# Side-chain changes in an antibody against an EthD domain-containing protein

The target was an EthD domain-containing protein from Helotiales: MTGIATIFYPADATFNLAHYRDKHMPLVLSLWKDIGLSHYFITEMDPECGYCMQVILLWDNIDHFREALESPSAETLMADVPNFSDKGPVILFGTQVGSSK

The starting binder was an antibody Fv: VH: EVQLQESGPSLVKPSQTLSLTCSVTGDSISIEWWSWIRKFPGNKLEYMGYIDKDGNTRYHPSLKSRISITRDTSKNQYYLQLNSVTTEDTATYYCASDGMEVWGAGTTVTVSS VL: DIVLTQSPATLSVTPGDSVSLSCRASQSVIFLLHWYQQKSHESPRLLIKYADKLESGIPSRFSGSGSGTDFTLSINSVETEDFGMYFCQQRIGGQGTFGGGTKLEIK

Computed backbone of the complex, before any changes:
Amino acid sequence: MTGIATIFYPADATFNLAHYRDKHMPLVLSLWKDIGLSHYFITEMDPECGYCMQVILLWDNIDHFREALESPSAETLMADVPNFSDKGPVILFGTQVGSSK
Amino acid sequence: EVQLQESGPSLVKPSQTLSLTCSVTGDSISIEWWSWIRKFPGNKLEYMGYIDKDGNTRYHPSLKSRISITRDTSKNQYYLQLNSVTTEDTATYYCASDGMEVWGAGTTVTVSS
Amino acid sequence: DIVLTQSPATLSVTPGDSVSLSCRASQSVIFLLHWYQQKSHESPRLLIKYADKLESGIPSRFSGSGSGTDFTLSINSVETEDFGMYFCQQRIGGQGTFGGGTKLEIK
């Protein structure tokens, strides 16, 4: 079943979109595609939402997202966060239970 | 079924090197990652480090200068080496599988003159 | 470094009581919090993974809850076989740390 992880960064973060889009997320995909990450979607949030940035991660199984967070690659990815954000993320996740297609 | 068994000396003198072996059956050590954990007198557990499927290691920061984890995939064994031991290294040592779902029986090592 | 603080250090109960054991993390570990039981002269046994997932073969009287920094292991109607040590562990990045443990003992 498709797993969905949603990651938000706070609106008051000093955020480097170029690094996130061009360096960080490509690194995430390269490290996690063999663990089950298939796609990501980056959204620059409307400021009134309380967040500046969102990414959606599609997984072949949400348990693989859990496993990815416990893998050594997660430490590499967490160490890169200061290069694009001075605030930590909010992480929400679950299993897709429906879609229009 | 994966099984792990620790082996090595039960008594080591201060300043010597502690060397332990974990023998793994029921799975190849080359496809998973494998850990060492120790339990001190007083029931405190310390995660010591691991070796991954590619042979890369990561160690607890407090042990980083003294610890080495290695493996021999042909023997399906991995090893703990802890240099320059003191009485504070007296503990029961465990090896454990990926996710720590399976643990060895443990081997008690006393560091004493 | 992430520090896990377990409370109480010792919990004395009579079989049949229901109990809750606390684990607090010094910073968010999301849901990457696991619970182990260790009885005298035995290896640790995984009870709960990912905060609330009961491991196969573990009695349903055990349950876990919490997220972020505050986690609870609950035992509904303690049995005599449940006495021993309980440890929480966080596993962000694959290199985890353990809490100091809670001893569950007979009153």

The site was a mostly helical stretch of the target from Phe65 to Met78, together with Ile91 and Phe93 from the target's strands. It combined hydrophobic side chains with Arg66 and three glutamates, Glu67, Glu70 and Glu75. At the start, light-chain His34, Tyr50 and Arg91 gathered around target Glu70, and the CDR-L3 backbone hydrogen-bonded to the target's backbone.

Every structure and outcome here was computed, and none was measured. Numbering runs sequentially along each chain.

## 1. Heavy-chain Arg58Trp + light-chain Phe31Asp + Leu32Arg

We began with three substitutions at once. Heavy-chain Arg58 had formed a salt bridge with target Glu75. Light-chain Phe31 had rested against target Arg66, Leu69 and Phe93, and light-chain Leu32 against target Leu69 and Glu70.

Together, these changes within the binding region were predicted to strongly disfavor binding. No reliable complex emerged. Placing charges against a hydrophobic patch may have been costly, but no single substitution could be blamed.

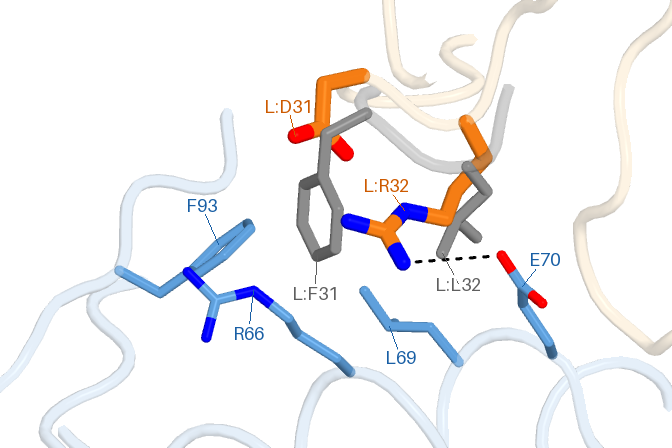
Light-chain Phe31Asp + Leu32Arg near target Arg66, Leu69, Glu70 and Phe93, with old side chains gray, new ones orange and target residues blue. Only one of the repeated predictions is pictured each time, with dashes for its possible hydrogen bonds; the discussion ignores those that don't recur across predictions.

## 2. Light-chain Ile30Arg

Ile30, in CDR-L1, had only grazed target Leu69 and Ile91. Our calculations indicated that arginine here strongly disfavored complex formation. Its contacts could not be assigned, though a long, charged side chain plausibly suited those hydrophobic neighbors poorly.

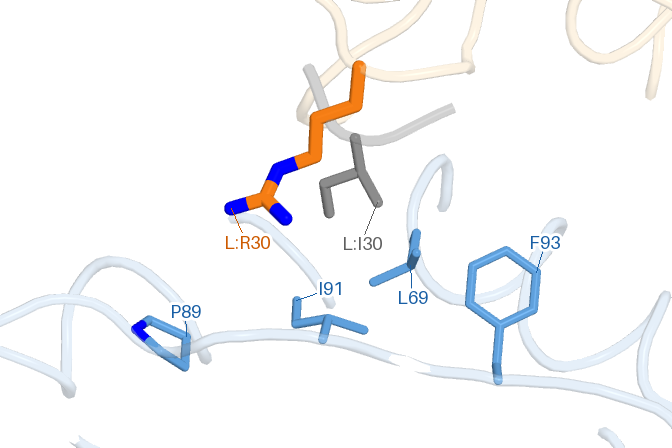
Light-chain Ile30Arg near target Leu69, Pro89, Ile91 and Phe93.

## 3. Light-chain Phe31Tyr

This substitution added a hydroxyl to the CDR-L1 ring lying against target Arg66, Leu69 and Phe93. If tested, it should come out far behind the running best. The binding geometry became uncertain, perhaps because the hydroxyl lacked room or a hydrogen-bonding partner.

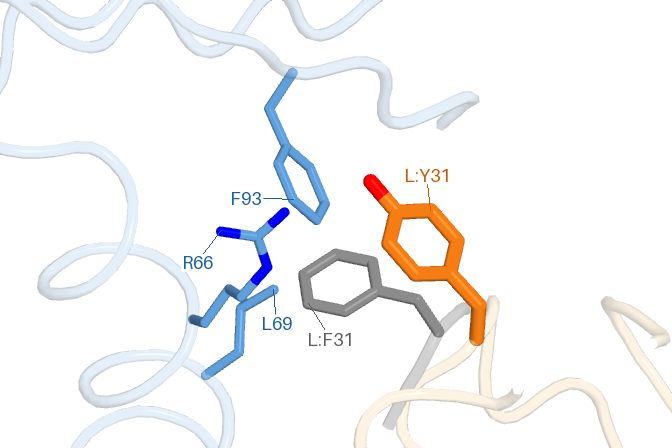
Light-chain Phe31Tyr beside target Arg66, Leu69 and Phe93.

## 4. Heavy-chain Tyr50Met + light-chain Gly93Lys

Tyr50, in CDR-H2, had leaned on target Pro72, while Gly93, in CDR-L3, had shared a backbone hydrogen bond with target Leu69. The variant led to a large predicted affinity loss, with no dependable placement on the target. Lysine may have crowded the closely approaching backbones, although losing the aromatic ring could also have mattered.

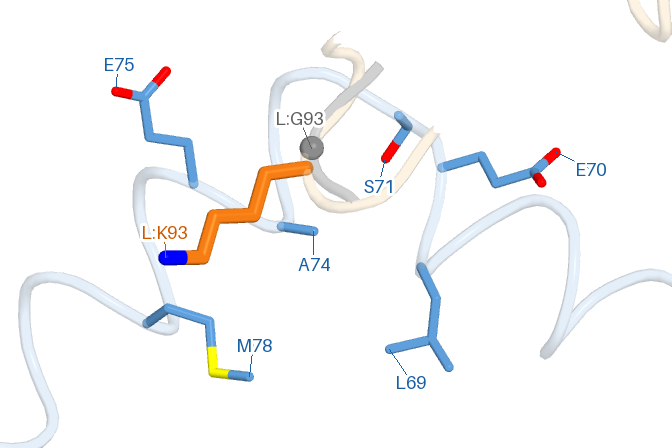
Light-chain Gly93Lys among target Leu69, Glu70, Ala74 and Glu75.

## 5. Light-chain Lys53Asp

Here a charge was reversed in CDR-L2, where Lys53 had sat near the likewise positive target Arg66. The substitution was predicted to disfavor binding. We might have expected aspartate to attract the arginine, but no trustworthy arrangement emerged, and the earlier contacts did not explain the loss.

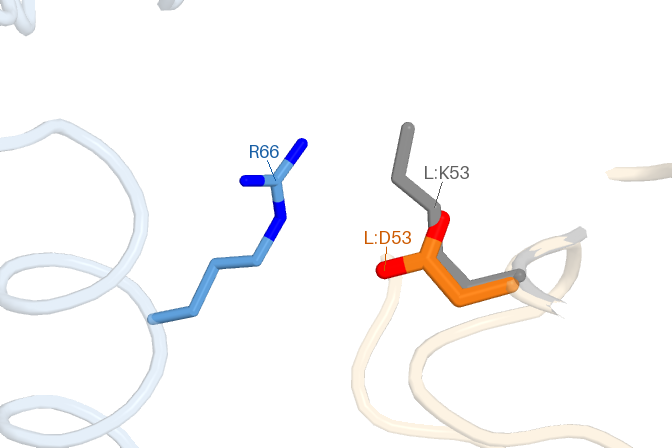
Light-chain Lys53Asp near target Arg66, with the variant laid onto the earlier design's pose.

## 6. Heavy-chain Asp98Lys

Asp98, in CDR-H3, had made no consistent contact with the target. Our calculations indicated that lysine here favored complex formation.

The new side chain formed a salt bridge with target Glu67, so exchanging a negative charge for a longer, positive side chain probably suited this acidic surface. The variant replaced the starting design as the running best.

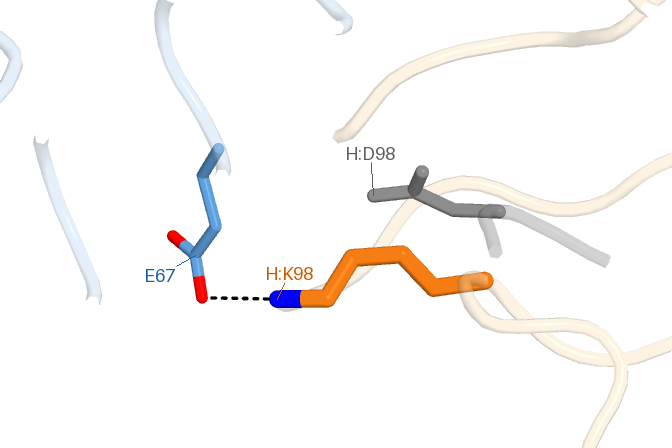
Heavy-chain Asp98Lys with target Glu67.

## 7. Light-chain Gly93Ala

This variant added a methyl group to the CDR-L3 glycine whose backbone bonded to target Leu69. In a test, it would be expected to finish far ahead of the running best.

Alanine kept the hydrogen bond and nestled against target Ala74 and Glu75, while heavy-chain Lys98 gained packing against target Glu67. The methyl likely filled a small gap and may have steadied the loop. It was carried forward.

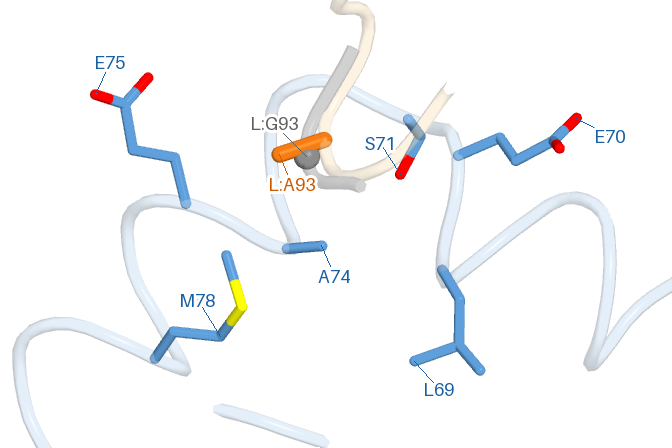
Light-chain Gly93Ala among target Leu69, Ala74, Glu75 and Met78.

## 8. Light-chain Leu32Trp + His34Gln + Gly94Pro

All three original residues had engaged target Glu70: Leu32 by packing, His34 by a hydrogen bond, and Gly94 backbone to backbone. Leu32 had also touched target Leu69.

The prediction was a large loss of affinity, without a well-defined complex. Proline lacks a backbone amide hydrogen, tryptophan is bulky, and glutamine shifts hydrogen-bond geometry, so any of them could have disturbed this cluster.

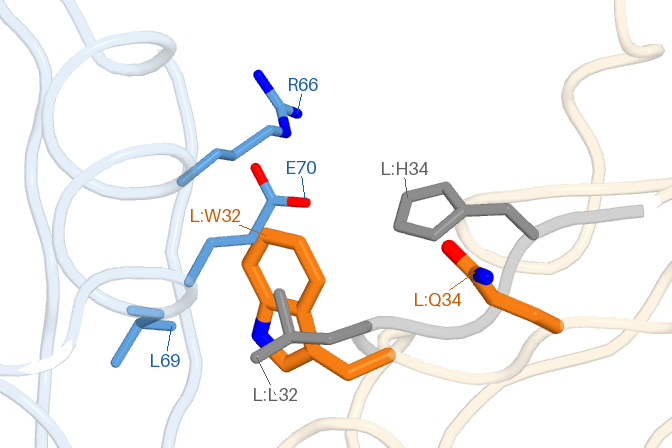
Light-chain Leu32Trp + His34Gln near target Arg66, Leu69 and Glu70.

## 9. Light-chain Gln95Lys

Gln95, in CDR-L3, had no lasting contact with the target. Lysine in this part of the binding region was predicted to strongly disfavor binding.

It formed a salt bridge with target Glu75, but heavy-chain Lys98 lost its packing against target Glu67. Since heavy-chain Arg58 already paired with Glu75, the extra bridge may have added little, though these contacts hardly explained so large a setback.

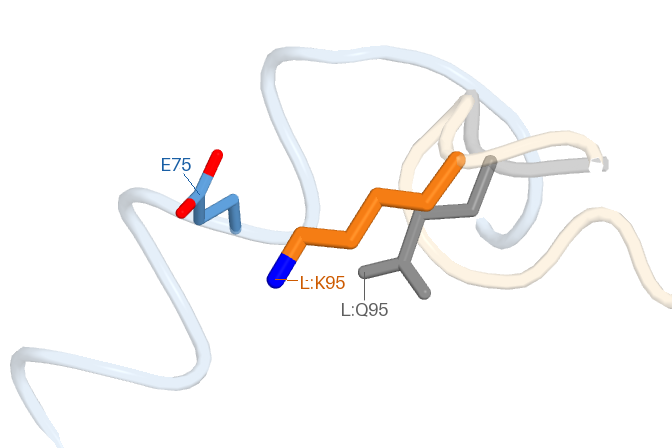
Light-chain Gln95Lys with target Glu75.

## 10. Heavy-chain Tyr50Trp + light-chain Lys53Tyr

Heavy-chain Tyr50 had touched target Pro72, and light-chain Lys53 had lain near target Arg66. Our calculations indicated that the paired substitutions disfavored complex formation.

Tryptophan still met Pro72, and the new tyrosine both rested against Arg66 and hydrogen-bonded to it. These reasonable-looking contacts did not account for the decline, and the two effects could not be separated.

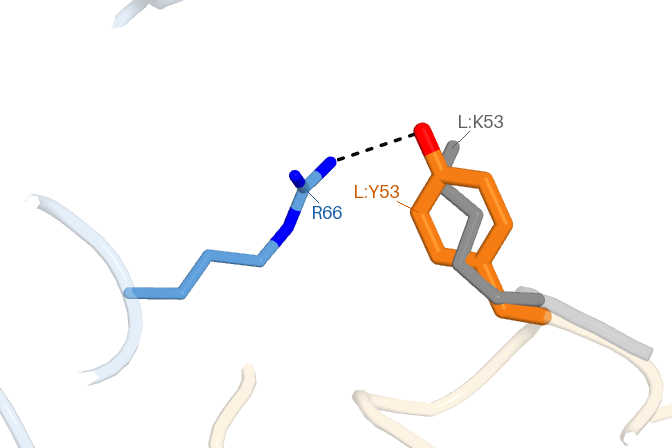
Light-chain Lys53Tyr with target Arg66.

## 11. Heavy-chain Arg58Tyr

Arg58, in CDR-H2, had supplied a salt bridge to target Glu75. If tested, the tyrosine variant should come out about level with the running best. The ring settled against target Pro72 instead, apparently trading the charge pair for packing of similar value. Arginine was retained.

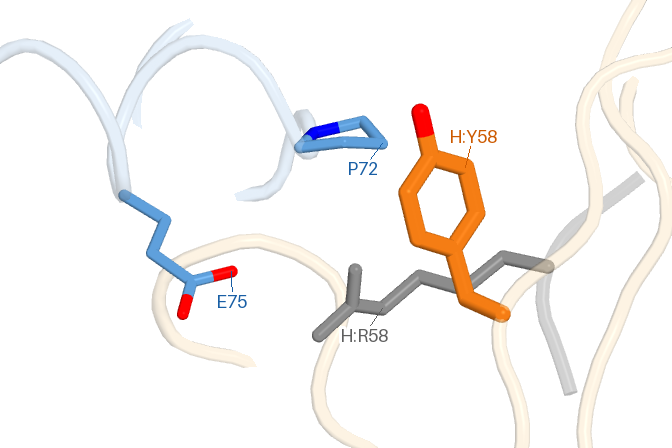
Heavy-chain Arg58Tyr near target Pro72 and Glu75.

## 12. Heavy-chain Arg58Lys + light-chain Phe31Trp + Lys53Thr

In the running best, heavy-chain Arg58 paired with target Glu75, light-chain Phe31 touched target Phe65, Arg66, Leu69 and Phe93, and light-chain Lys53 lay near target Arg66.

This variant gave a large predicted affinity loss and could not be placed reliably. Tryptophan may have been too big for that patch, consistent with the earlier tyrosine result at light-chain position 31, but it was not tried alone.

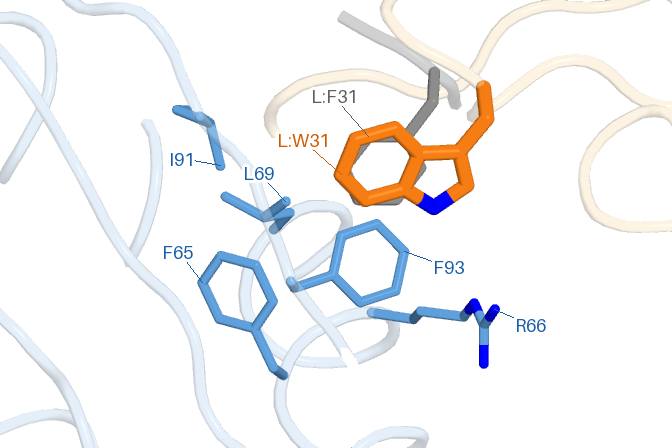
Light-chain Phe31Trp near target Phe65, Arg66, Leu69, Ile91 and Phe93.

## 13. Light-chain Ala93Asn

Ala93 had fitted against target Ala74 and Glu75 while bonding to the backbone of target Leu69. Asparagine here was predicted to strongly disfavor binding, and its contacts remained unresolved. Taken with the glycine, alanine and lysine results, this suggested room for a methyl group but little tolerance for a larger, polar side chain.

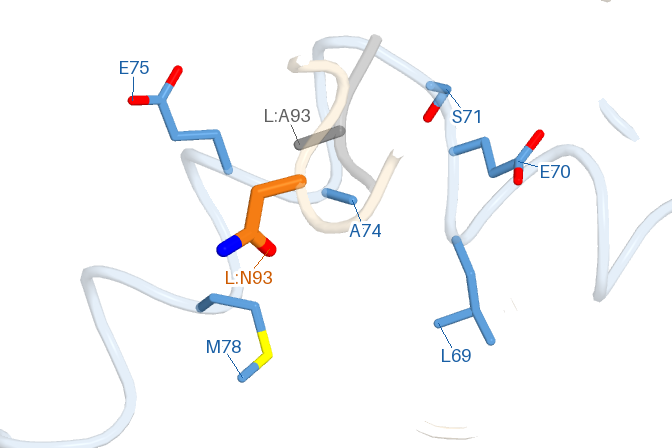
Light-chain Ala93Asn among target Leu69, Ala74, Glu75 and Met78.

## 14. Light-chain Ile30Leu + Ile92Leu

In the running best, Ile30 of CDR-L1 contacted target Ile91, and Ile92 of CDR-L3 contacted target Met78. Our calculations indicated that the two leucines together favored complex formation.

Light-chain Leu30 now met target Leu69, while light-chain Leu92 stayed against Met78. Moving the side-chain branch points may have improved the hydrophobic fit, though neither substitution could be credited alone. Both were carried forward.

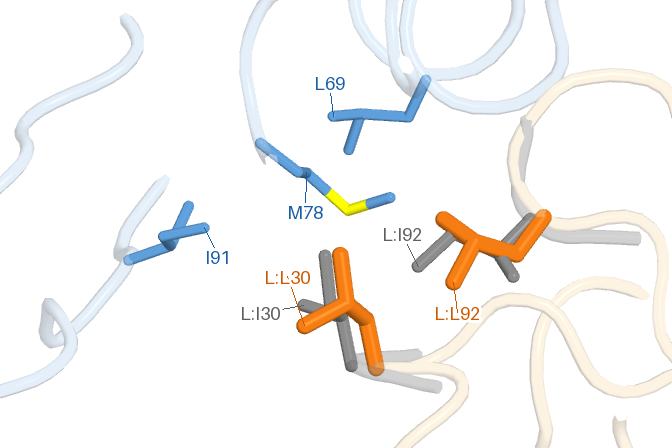
Light-chain Ile30Leu + Ile92Leu with target Leu69, Met78 and Ile91.

## 15. Heavy-chain Ile29Val + Trp33Glu + Gly99Lys

Trp33, in CDR-H1, had rested against target Ser71 and Pro72. Neither Ile29 in the same loop nor Gly99 in CDR-H3 had consistently touched the target. If tested, this variant should come out ahead of the running best.

Heavy-chain Lys99 lay against target Glu67 and took over the salt bridge from heavy-chain Lys98, while the new valine and glutamate made no stable target contact. The lysine plausibly outweighed the lost tryptophan packing, although its contribution was not isolated. All three substitutions were kept.

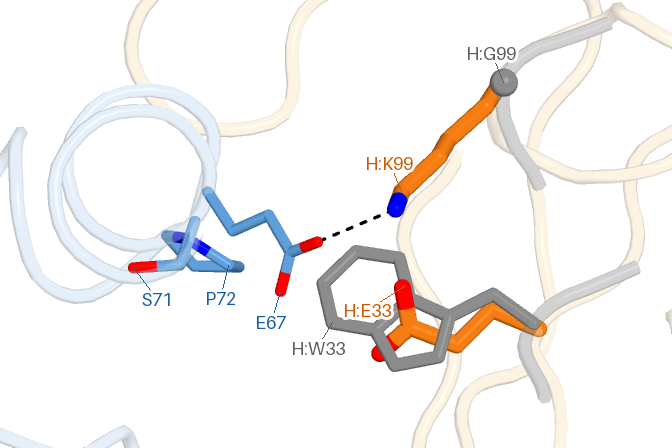
Heavy-chain Trp33Glu + Gly99Lys near target Glu67, Ser71 and Pro72.

## What the predictions favored

The best design overall was variant 15: VH: EVQLQESGPSLVKPSQTLSLTCSVTGDSVSIEEWSWIRKFPGNKLEYMGYIDKDGNTRYHPSLKSRISITRDTSKNQYYLQLNSVTTEDTATYYCASKKMEVWGAGTTVTVSS VL: DIVLTQSPATLSVTPGDSVSLSCRASQSVLFLLHWYQQKSHESPRLLIKYADKLESGIPSRFSGSGSGTDFTLSINSVETEDFGMYFCQQRLAGQGTFGGGTKLEIK

It carried heavy-chain Ile29Val + Trp33Glu + Asp98Lys + Gly99Lys and light-chain Ile30Leu + Ile92Leu + Gly93Ala. Its modelled interface was well defined, and it was predicted to bind far better than the start.

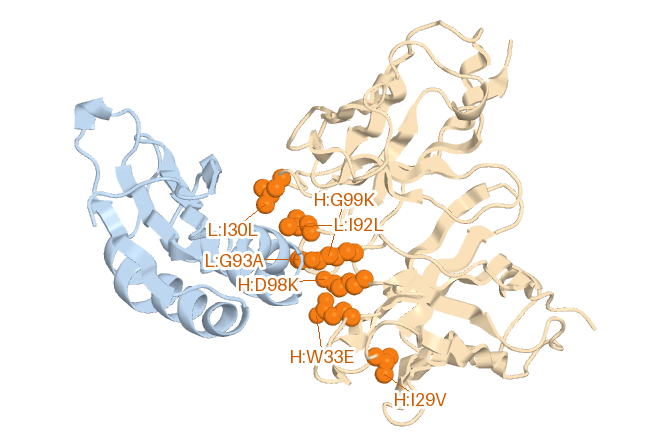
The whole final complex, with the target pale blue, the binder pale orange and side chains that differ from the start as orange spheres.

So what did this target want? The predictions favored a closely fitted, hydrophobic light-chain surface: Leu30, Phe31 and Leu32 around target Leu69, Leu92 against target Met78, and a small Ala93 against target Ala74 and Glu75. The best design also preserved light-chain His34, Tyr50 and Arg91 around target Glu70, along with the backbone hydrogen bonds of light-chain positions 93 and 94.

On the heavy chain, they favored positive charge in CDR-H3, where Lys99 paired with target Glu67 and Lys98 hydrogen-bonded to the backbone of target Glu70. Heavy-chain position 58 accepted either arginine or tyrosine.

They argued against arginine at light-chain position 30, replacing light-chain Phe31, and larger polar residues at light-chain position 93. They also cautioned against matching charges by eye, since light-chain Lys53Asp and Gln95Lys both looked complementary to the target and both were predicted to weaken binding.